User: The target is an HTH cro/C1-type domain-containing protein from Paucilactobacillus, possibly just one domain of it: MKLIFDATQLNQLFGKELQNKRKLHRLSTHELSAQLQKHYDISVSAMTISRVERGSVVSSDKLFAIARFLDINLNEFINYLPSADEKLK

The starting nanobody, numbered sequentially along its chain, is: QVQLQESGGGLVQPGGSLRLSCAASGRISSTDPMSWFRQAPGKEREFVAVAGRGDRLTFYADSVQGRFTVSRDDAKNTVYLQMNSLKPEDTAVYYCAIKKRKSRYRSEYYWGQGTQVTVSS

A model of the two together, with the target as the first chain:
């Protein structure tokens, strides 16, 4: 079993933060979807939002709209990128 | 260079609690994630928890979710692991770690020496 904090967990971490910020704004996934369409003309379904909250990926336009609307600091995640040397020696 | 010192390990009964601390010294950035890993005898080191500055962006291994809480005191450059509802399976040496970017291509973990946690009746 190898050391685990990989790209899958990174995506799950982002999904957790998305959900936390959405709930802080008191929005359902449907309401968030409507807000993204209203303010940015970007279509992100409630189901897609739910999948991203569980660690699925989206296109960058949707990612930027979500992050901008929810005030998610994408630079915070750069330091969580997996490293090729994360296996223990 | 960064130096890490864990403390708070010990012997505890199943169902008990312990709080681990890890103080970091040297040059660290507020954006460097601080993590906990553990290694049981004969097993590979495994991820336990991670936290960013201000307890932001916390994440837990499934095996400890709901029982362990990671937190930080950024003023002291210290990360904590509150371990509740401890089980014999949690017996391990617990290591604190900081992942720092060394160059545009490379990051490295800096490791503490570890603190032993033993859960046994």
């Amino acid at each position: 079993m190898k050391l685990i904090f990989d790209a899958t967990q990174l995506n799950q971490l982002f999904g957790k933060e998305l959900q936390n910020k959405r709930k802080l704004h008191r929005l359902s996934t449907h309401e968030l979807s409507a807000q993204l369409q209203k303010h940015y003309d970007i279509s992100v379904s409630a189901m897609t939002i739910s999948r991203v909250e569980r660690g699925s990926v989206v296109s960058s336009d949707k990612l930027f709209a979500i992050a901008r609307f929810l005030d998610i600091n994408l630079n915070e995640f750069i330091n969580y990128l997996p490293s090729a040397d994360e296996k223990l020696k | 260079q960064v130096q890490l010192q864990e403390s708070g390990g010990g012997l505890v009964q199943p169902g008990g609690s312990l709080r681990l601390s890890c103080a970091a010294s040297g040059r660290i950035s507020s954006t460097d994630p601080m993590s906990w890993f553990r290694q049981a005898p004969g097993k590979e080191r495994e991820f336990v928890a991670v936290a960013g500055r201000g307890d932001r962006l916390t994440f837990y291994a499934d095996s400890v979710q709901g029982r362990f809480t990671v937190s930080r005191d950024d003023a002291k450059n210290t990360v904590y692991l509150q371990m509740n509802s401890l089980k014999p399976e949690d017996t391990a040496v617990y290591y604190c770690a900081i992942k720092k970017r060394k160059s545009r291509y490379r990051s490295e973990y800096y490791w503490g020496q570890g603190t032993q946690v033993t859960v046994s009746s």

Where does it sit?

Model: It covers target helix residues Q9, Q12, L13, K16, E17 and E76 to Y80, plus I4, F5 and the tail from L81 onward. Structures and binding changes alike come from a computer model of the interface, not from measurement.

User: What do L57F and T58S do in CDR2?

Model: They are predicted to weaken binding, and the variant cannot be placed reliably. Binder L57 originally nestles among target L13, E17, E76, F77 and Y80, while T58 hydrogen-bonds to target K16. Either change could disturb that fit, and the starting design remains the incumbent.

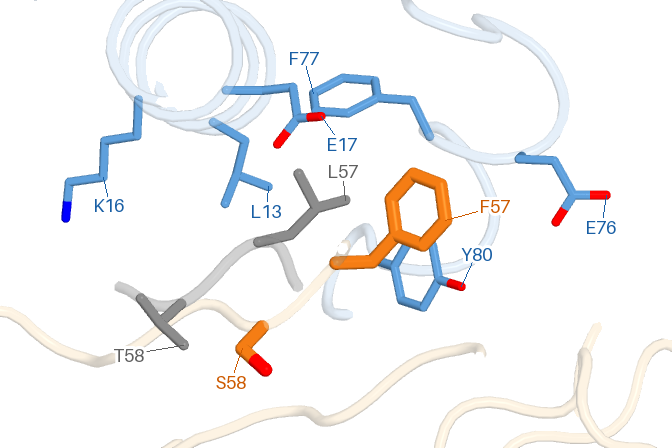
L57F and T58S near target L13, K16, E17 and Y80, with old side chains gray, new ones orange and target residues blue. These views use one predicted model apiece and draw its polar contacts as dashes; a bond that most other predictions lack is treated as absent in the text.

User: And P33L and S35F in CDR1, with D55G in CDR2?

Model: A predicted gain, making this variant the incumbent. Binder L33 keeps the proline's contacts with target N79 and Y80, F35 reaches target F5 where serine had no steady partner, and position 55 stays unengaged. Extra hydrophobic contact may contribute, but no change is isolated.

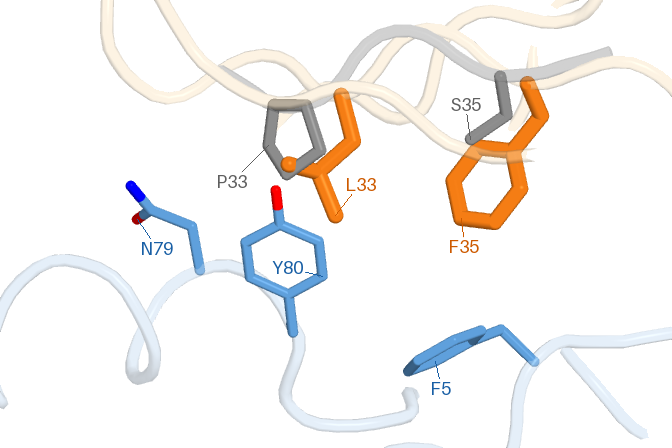
P33L and S35F with target F5, N79 and Y80.

User: How about L57P with F59H?

Model: A large predicted loss, with no dependable placement. Proline removes a backbone NH where binder L57 hydrogen-bonds to target Y80. Histidine is more polar than F59, which lies against target F5, Q9, Q12 and L13. Either could be responsible.

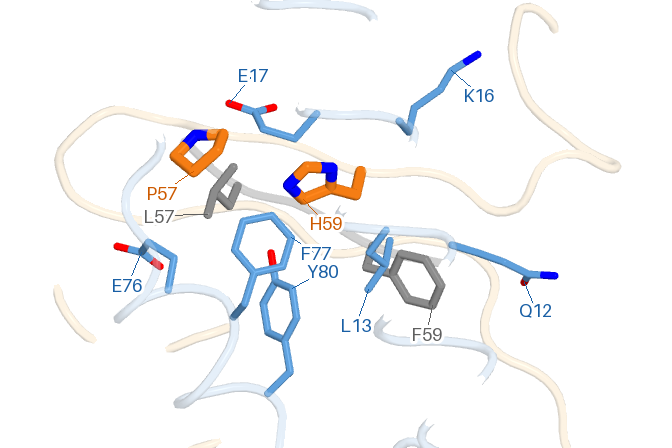
L57P and F59H with target Q12, L13, F77 and Y80.

User: G52K in CDR2 with K99H in CDR3?

Model: The pair is expected to hurt badly, and its position is uncertain. Binder G52 hydrogen-bonds through its backbone to target Y80, where lysine may not fit. Histidine, shorter and mostly neutral, probably cannot replace K99's salt bridge to target E86 and hydrogen bond to the L81 backbone.

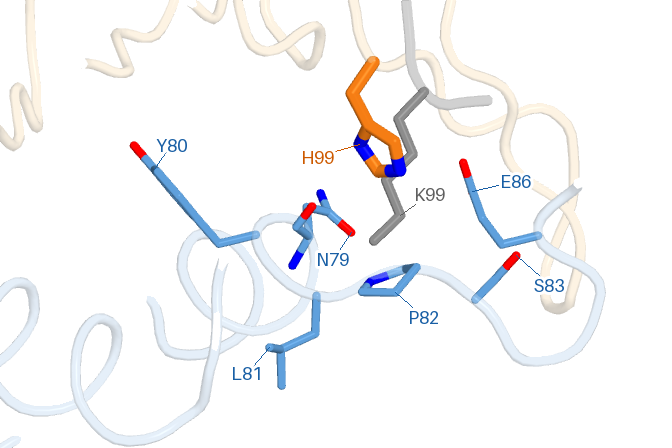
K99H with target L81 and E86.

User: What about F59Y, K99F and E108Y?

Model: These are predicted to be very damaging, leaving no trustworthy arrangement. Phenylalanine cannot make binder K99's polar bonds, and Y59 adds a hydroxyl to a partly hydrophobic contact. Binder E108, in CDR3, has no steady partner to lose.

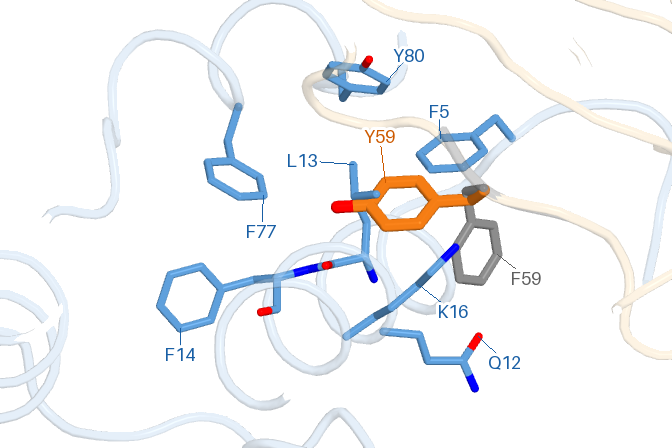
F59Y, laid onto the earlier design's pose, with target F5, Q12 and L13.

User: L33K together with CDR2's V50D?

Model: Binding is predicted to weaken sharply, and the model settles on no clear complex. Binder L33 and V50 both touch target Y80, and V50 also meets F5. Burying charges against those rings is probably costly.

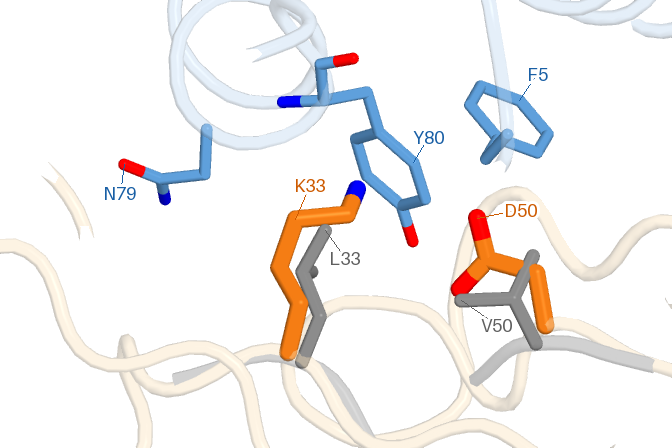
L33K and V50D, laid onto the earlier design's pose, with target F5, N79 and Y80.

User: L33R, F59Y and CDR3's Y109V?

Model: Another large predicted loss, with the placement in doubt. Binder position 33 again takes a charge beside target Y80, position 59 gains a hydroxyl, and 109 loses the ring touching target I4 and E86. Their effects cannot be separated.

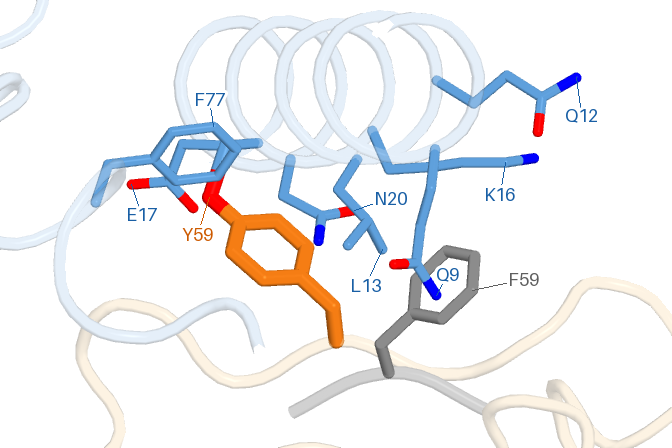
F59Y with target Q9, Q12, L13 and K16.

User: What of CDR1's T31S, with F35S and E108K?

Model: They are predicted to be tolerated, without displacing the incumbent. Binder S31 only grazes target N79, which threonine rests against, S35 gives up target F5, and position 108 stays unengaged. F35 therefore looks dispensable here, unless another change compensates.

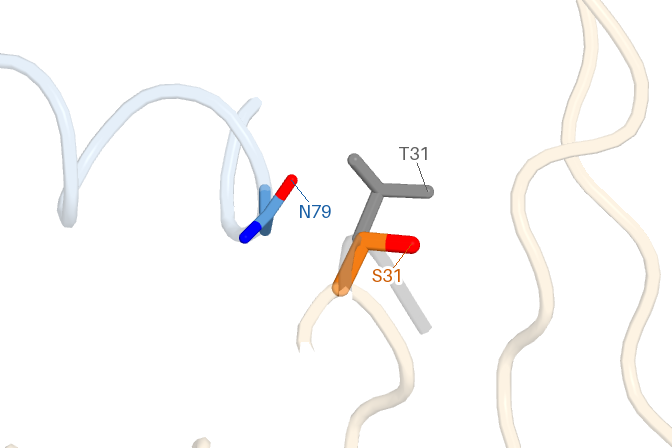
T31S with target N79.

User: L57Y alone?

Model: It is expected to hurt. Tyrosine keeps leucine's contacts, adds target L13 and hydrogen-bonds to target E76, but neighboring binder R56 loses its salt bridge to target E17. The larger ring may disturb the loop more than its new contacts repay.

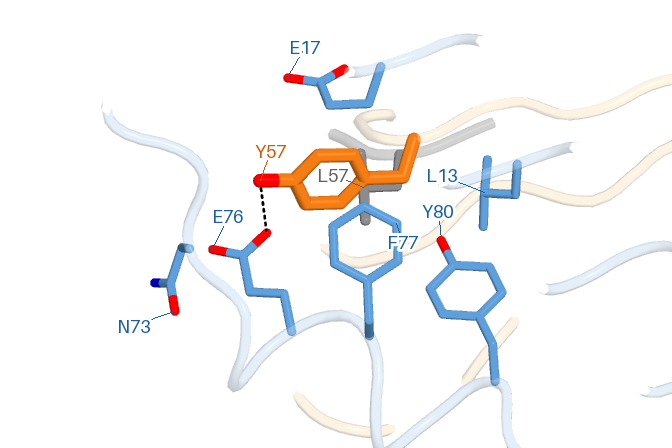
L57Y with target L13, E17, E76, F77 and Y80.

User: T58D with F59T?

Model: The result is a predicted loss. Binder D58 keeps the backbone hydrogen bond to target K16 but gains no salt bridge. T59 still touches target F5 and L13 while losing Q9 and Q12, so reduced coverage of the helix is a plausible cause.

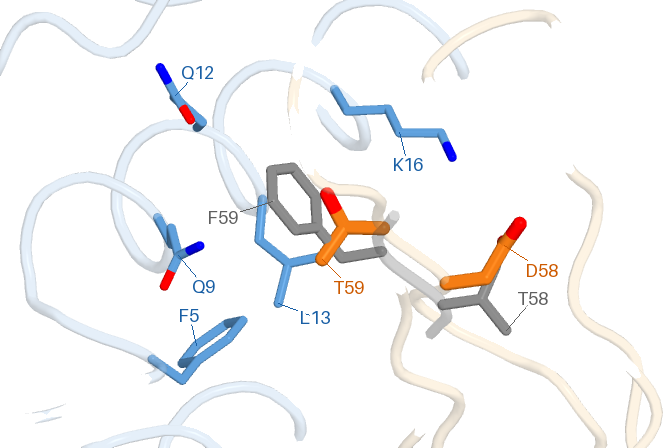
T58D and F59T with target F5, Q9, Q12, L13 and K16.

User: And T31S by itself?

Model: Predicted binding is about the same, so the incumbent stays. Serine hardly reaches target N79, suggesting that threonine's methyl group contributes little.

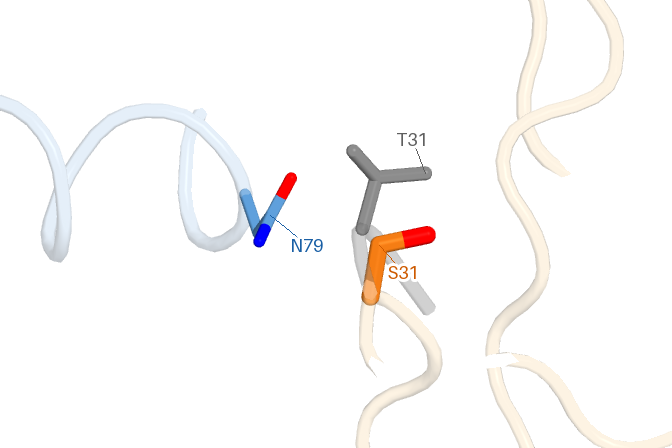
T31S with target N79.

User: What does K99R do?

Model: It is predicted to strengthen binding and becomes the incumbent. Arginine trades lysine's bonds to target L81 and E86 for hydrogen bonds to target N79, including its backbone. Binder S107 now hydrogen-bonds to E86, and T31's backbone to N79. Arginine's broad, hydrogen-donating tip may organize this polar region better.

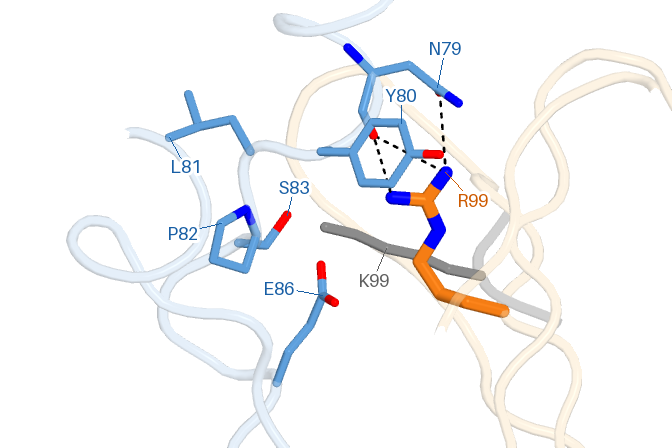
K99R with target N79, L81 and E86.

User: T31N, G52Y and CDR3's S107Q?

Model: They are predicted to be severely damaging, and the binder's location becomes unclear. All alter residues that hydrogen-bond to the target: T31 to N79, G52 to Y80 and S107 to E86. Crowding by tyrosine is plausible but not isolated.

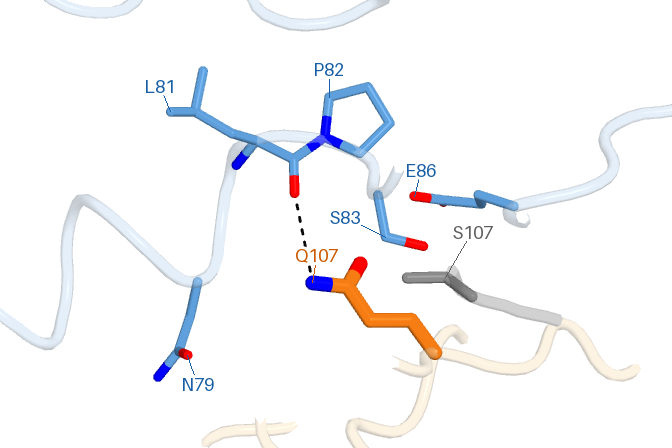
S107Q with target N79, S83 and E86.

User: How does S107R fare?

Model: It brings a predicted loss. Arginine touches target E86 but loses serine's hydrogen bond and forms no salt bridge. A short donor seems to suit this spot better than a long, oppositely charged one.

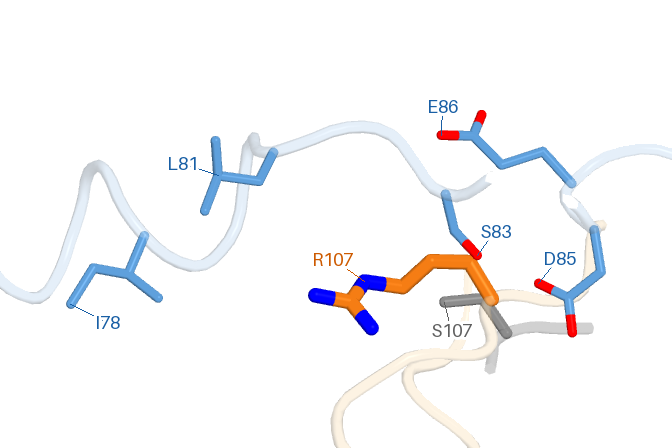
S107R with target D85 and E86.

User: G52L with E108K?

Model: Predicted binding weakens. Binder L52 touches target L13 and Y80 but loses the backbone bond to Y80, while K108 stays unengaged. The binder shifts: its R53 gains salt bridges to target E17 and E76, as V50 leaves Y80 and R56 leaves E76. Leucine's bulk probably forces the move.

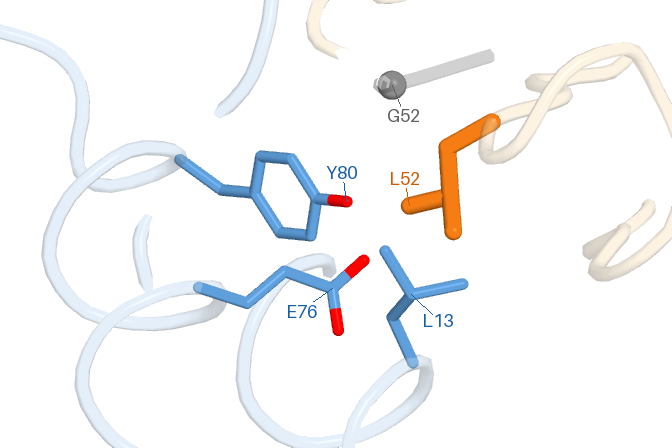
G52L with target L13, E76 and Y80.

User: And G52T?

Model: It is expected to hurt greatly. Threonine keeps the backbone bond to target Y80 and adds contact with that residue, so the contacts do not explain the loss. The loop may need glycine's small size or backbone freedom.

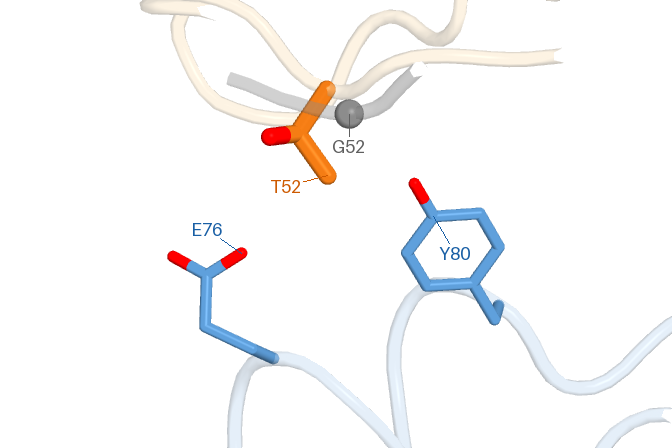
G52T with target E76 and Y80.

User: T31S combined with Y109V?

Model: This is predicted to be advantageous and is the new incumbent. Binder S31 loses the backbone bond to target N79. V109 gives up tyrosine's hydrogen bond to target E86 but still touches it and reaches target I4, while binder R99 gains a salt bridge to E86. T31S was neutral earlier, which points toward valine, though the background differs.

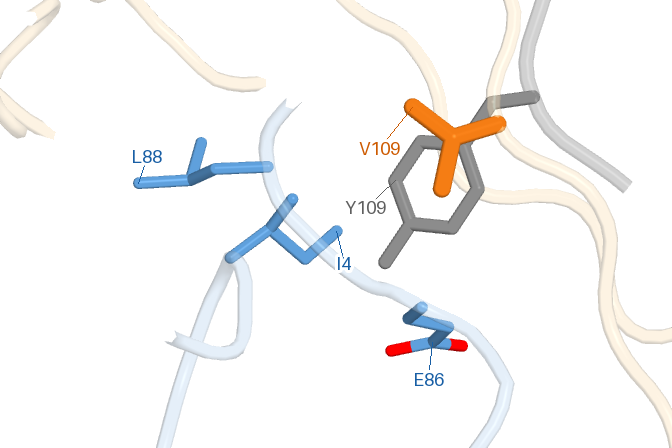
Y109V with target I4, E86 and L88.

User: What about R53S in CDR2?

Model: It is expected to help and is carried forward. Neither residue has a steady target contact, so the effect appears indirect. Binder S30 gains a backbone hydrogen bond to target N79 and S107 bonds to target S83, while R99 loses E86.

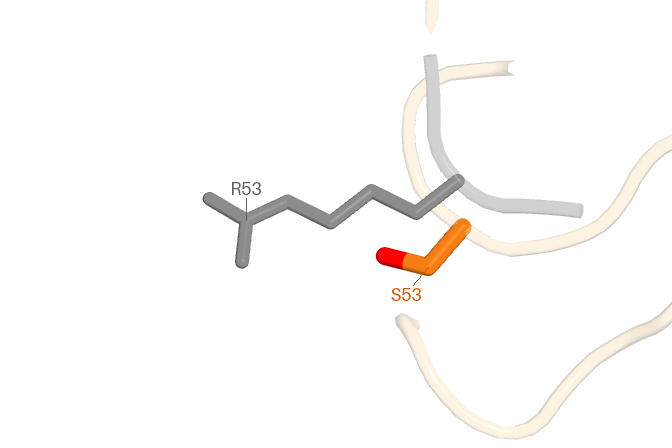
R53S, with no target residue close enough to be drawn.

User: And F35W?

Model: A large predicted loss, so phenylalanine stays. Tryptophan touches the same target residues, I4 and F5, but binder R99 loses its hydrogen bond to the target L81 backbone. The larger ring may crowd its surroundings, despite new contacts elsewhere.

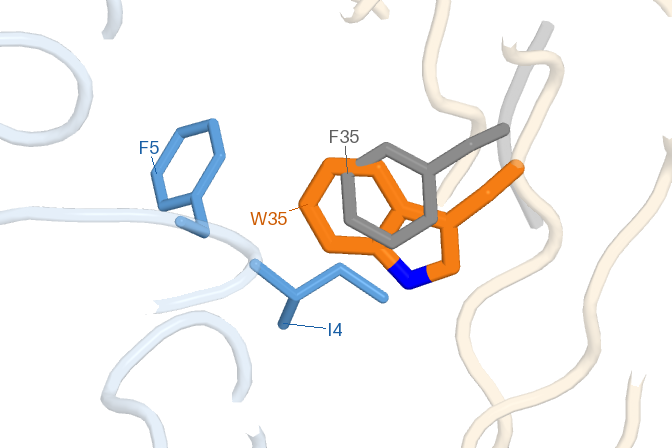
F35W with target I4 and F5.

User: Which design comes out best?

Model: The one carrying T31S, P33L, S35F, R53S, D55G, K99R and Y109V, with a confidently modelled interface and a large predicted gain over the start: QVQLQESGGGLVQPGGSLRLSCAASGRISSSDLMFWFRQAPGKEREFVAVAGSGGRLTFYADSVQGRFTVSRDDAKNTVYLQMNSLKPEDTAVYYCAIRKRKSRYRSEVYWGQGTQVTVSS

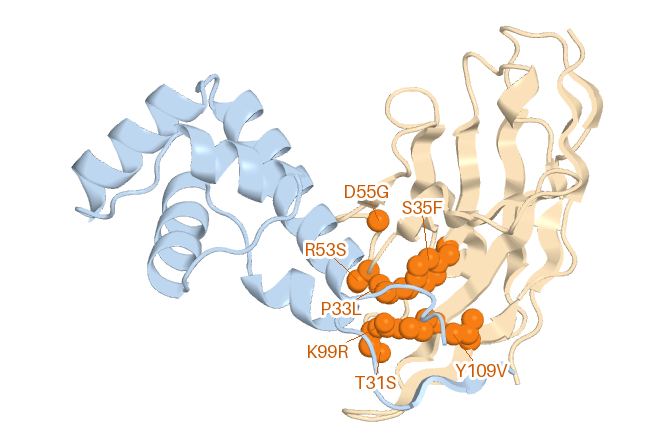
The final complex, target pale blue and binder pale orange, with side chains that differ from the start as orange spheres.

User: What does this target want from a binder?

Model: The predictions favor hydrophobic side chains of restrained size around target I4, F5 and Y80, supplied by binder L33, F35, V50, L57 and V109. F59 covers the target helix at Q12, L13 and K16, G52 hydrogen-bonds to Y80 through its backbone, and R56 pairs with E76.

Along the target's tail, they favor arginine at binder 99, bonding to the N79 and L81 backbones, and serine at 107, bonding to S83 and E86. Binder residues 105, 107 and 109 pair backbone to backbone with the stretch from target A84 to K89.

They disfavor replacing G52, putting rings at 57, enlarging F35 or lengthening S107. Charges at 33 or 50 and replacements of F59 also look risky, though those appear only in combinations.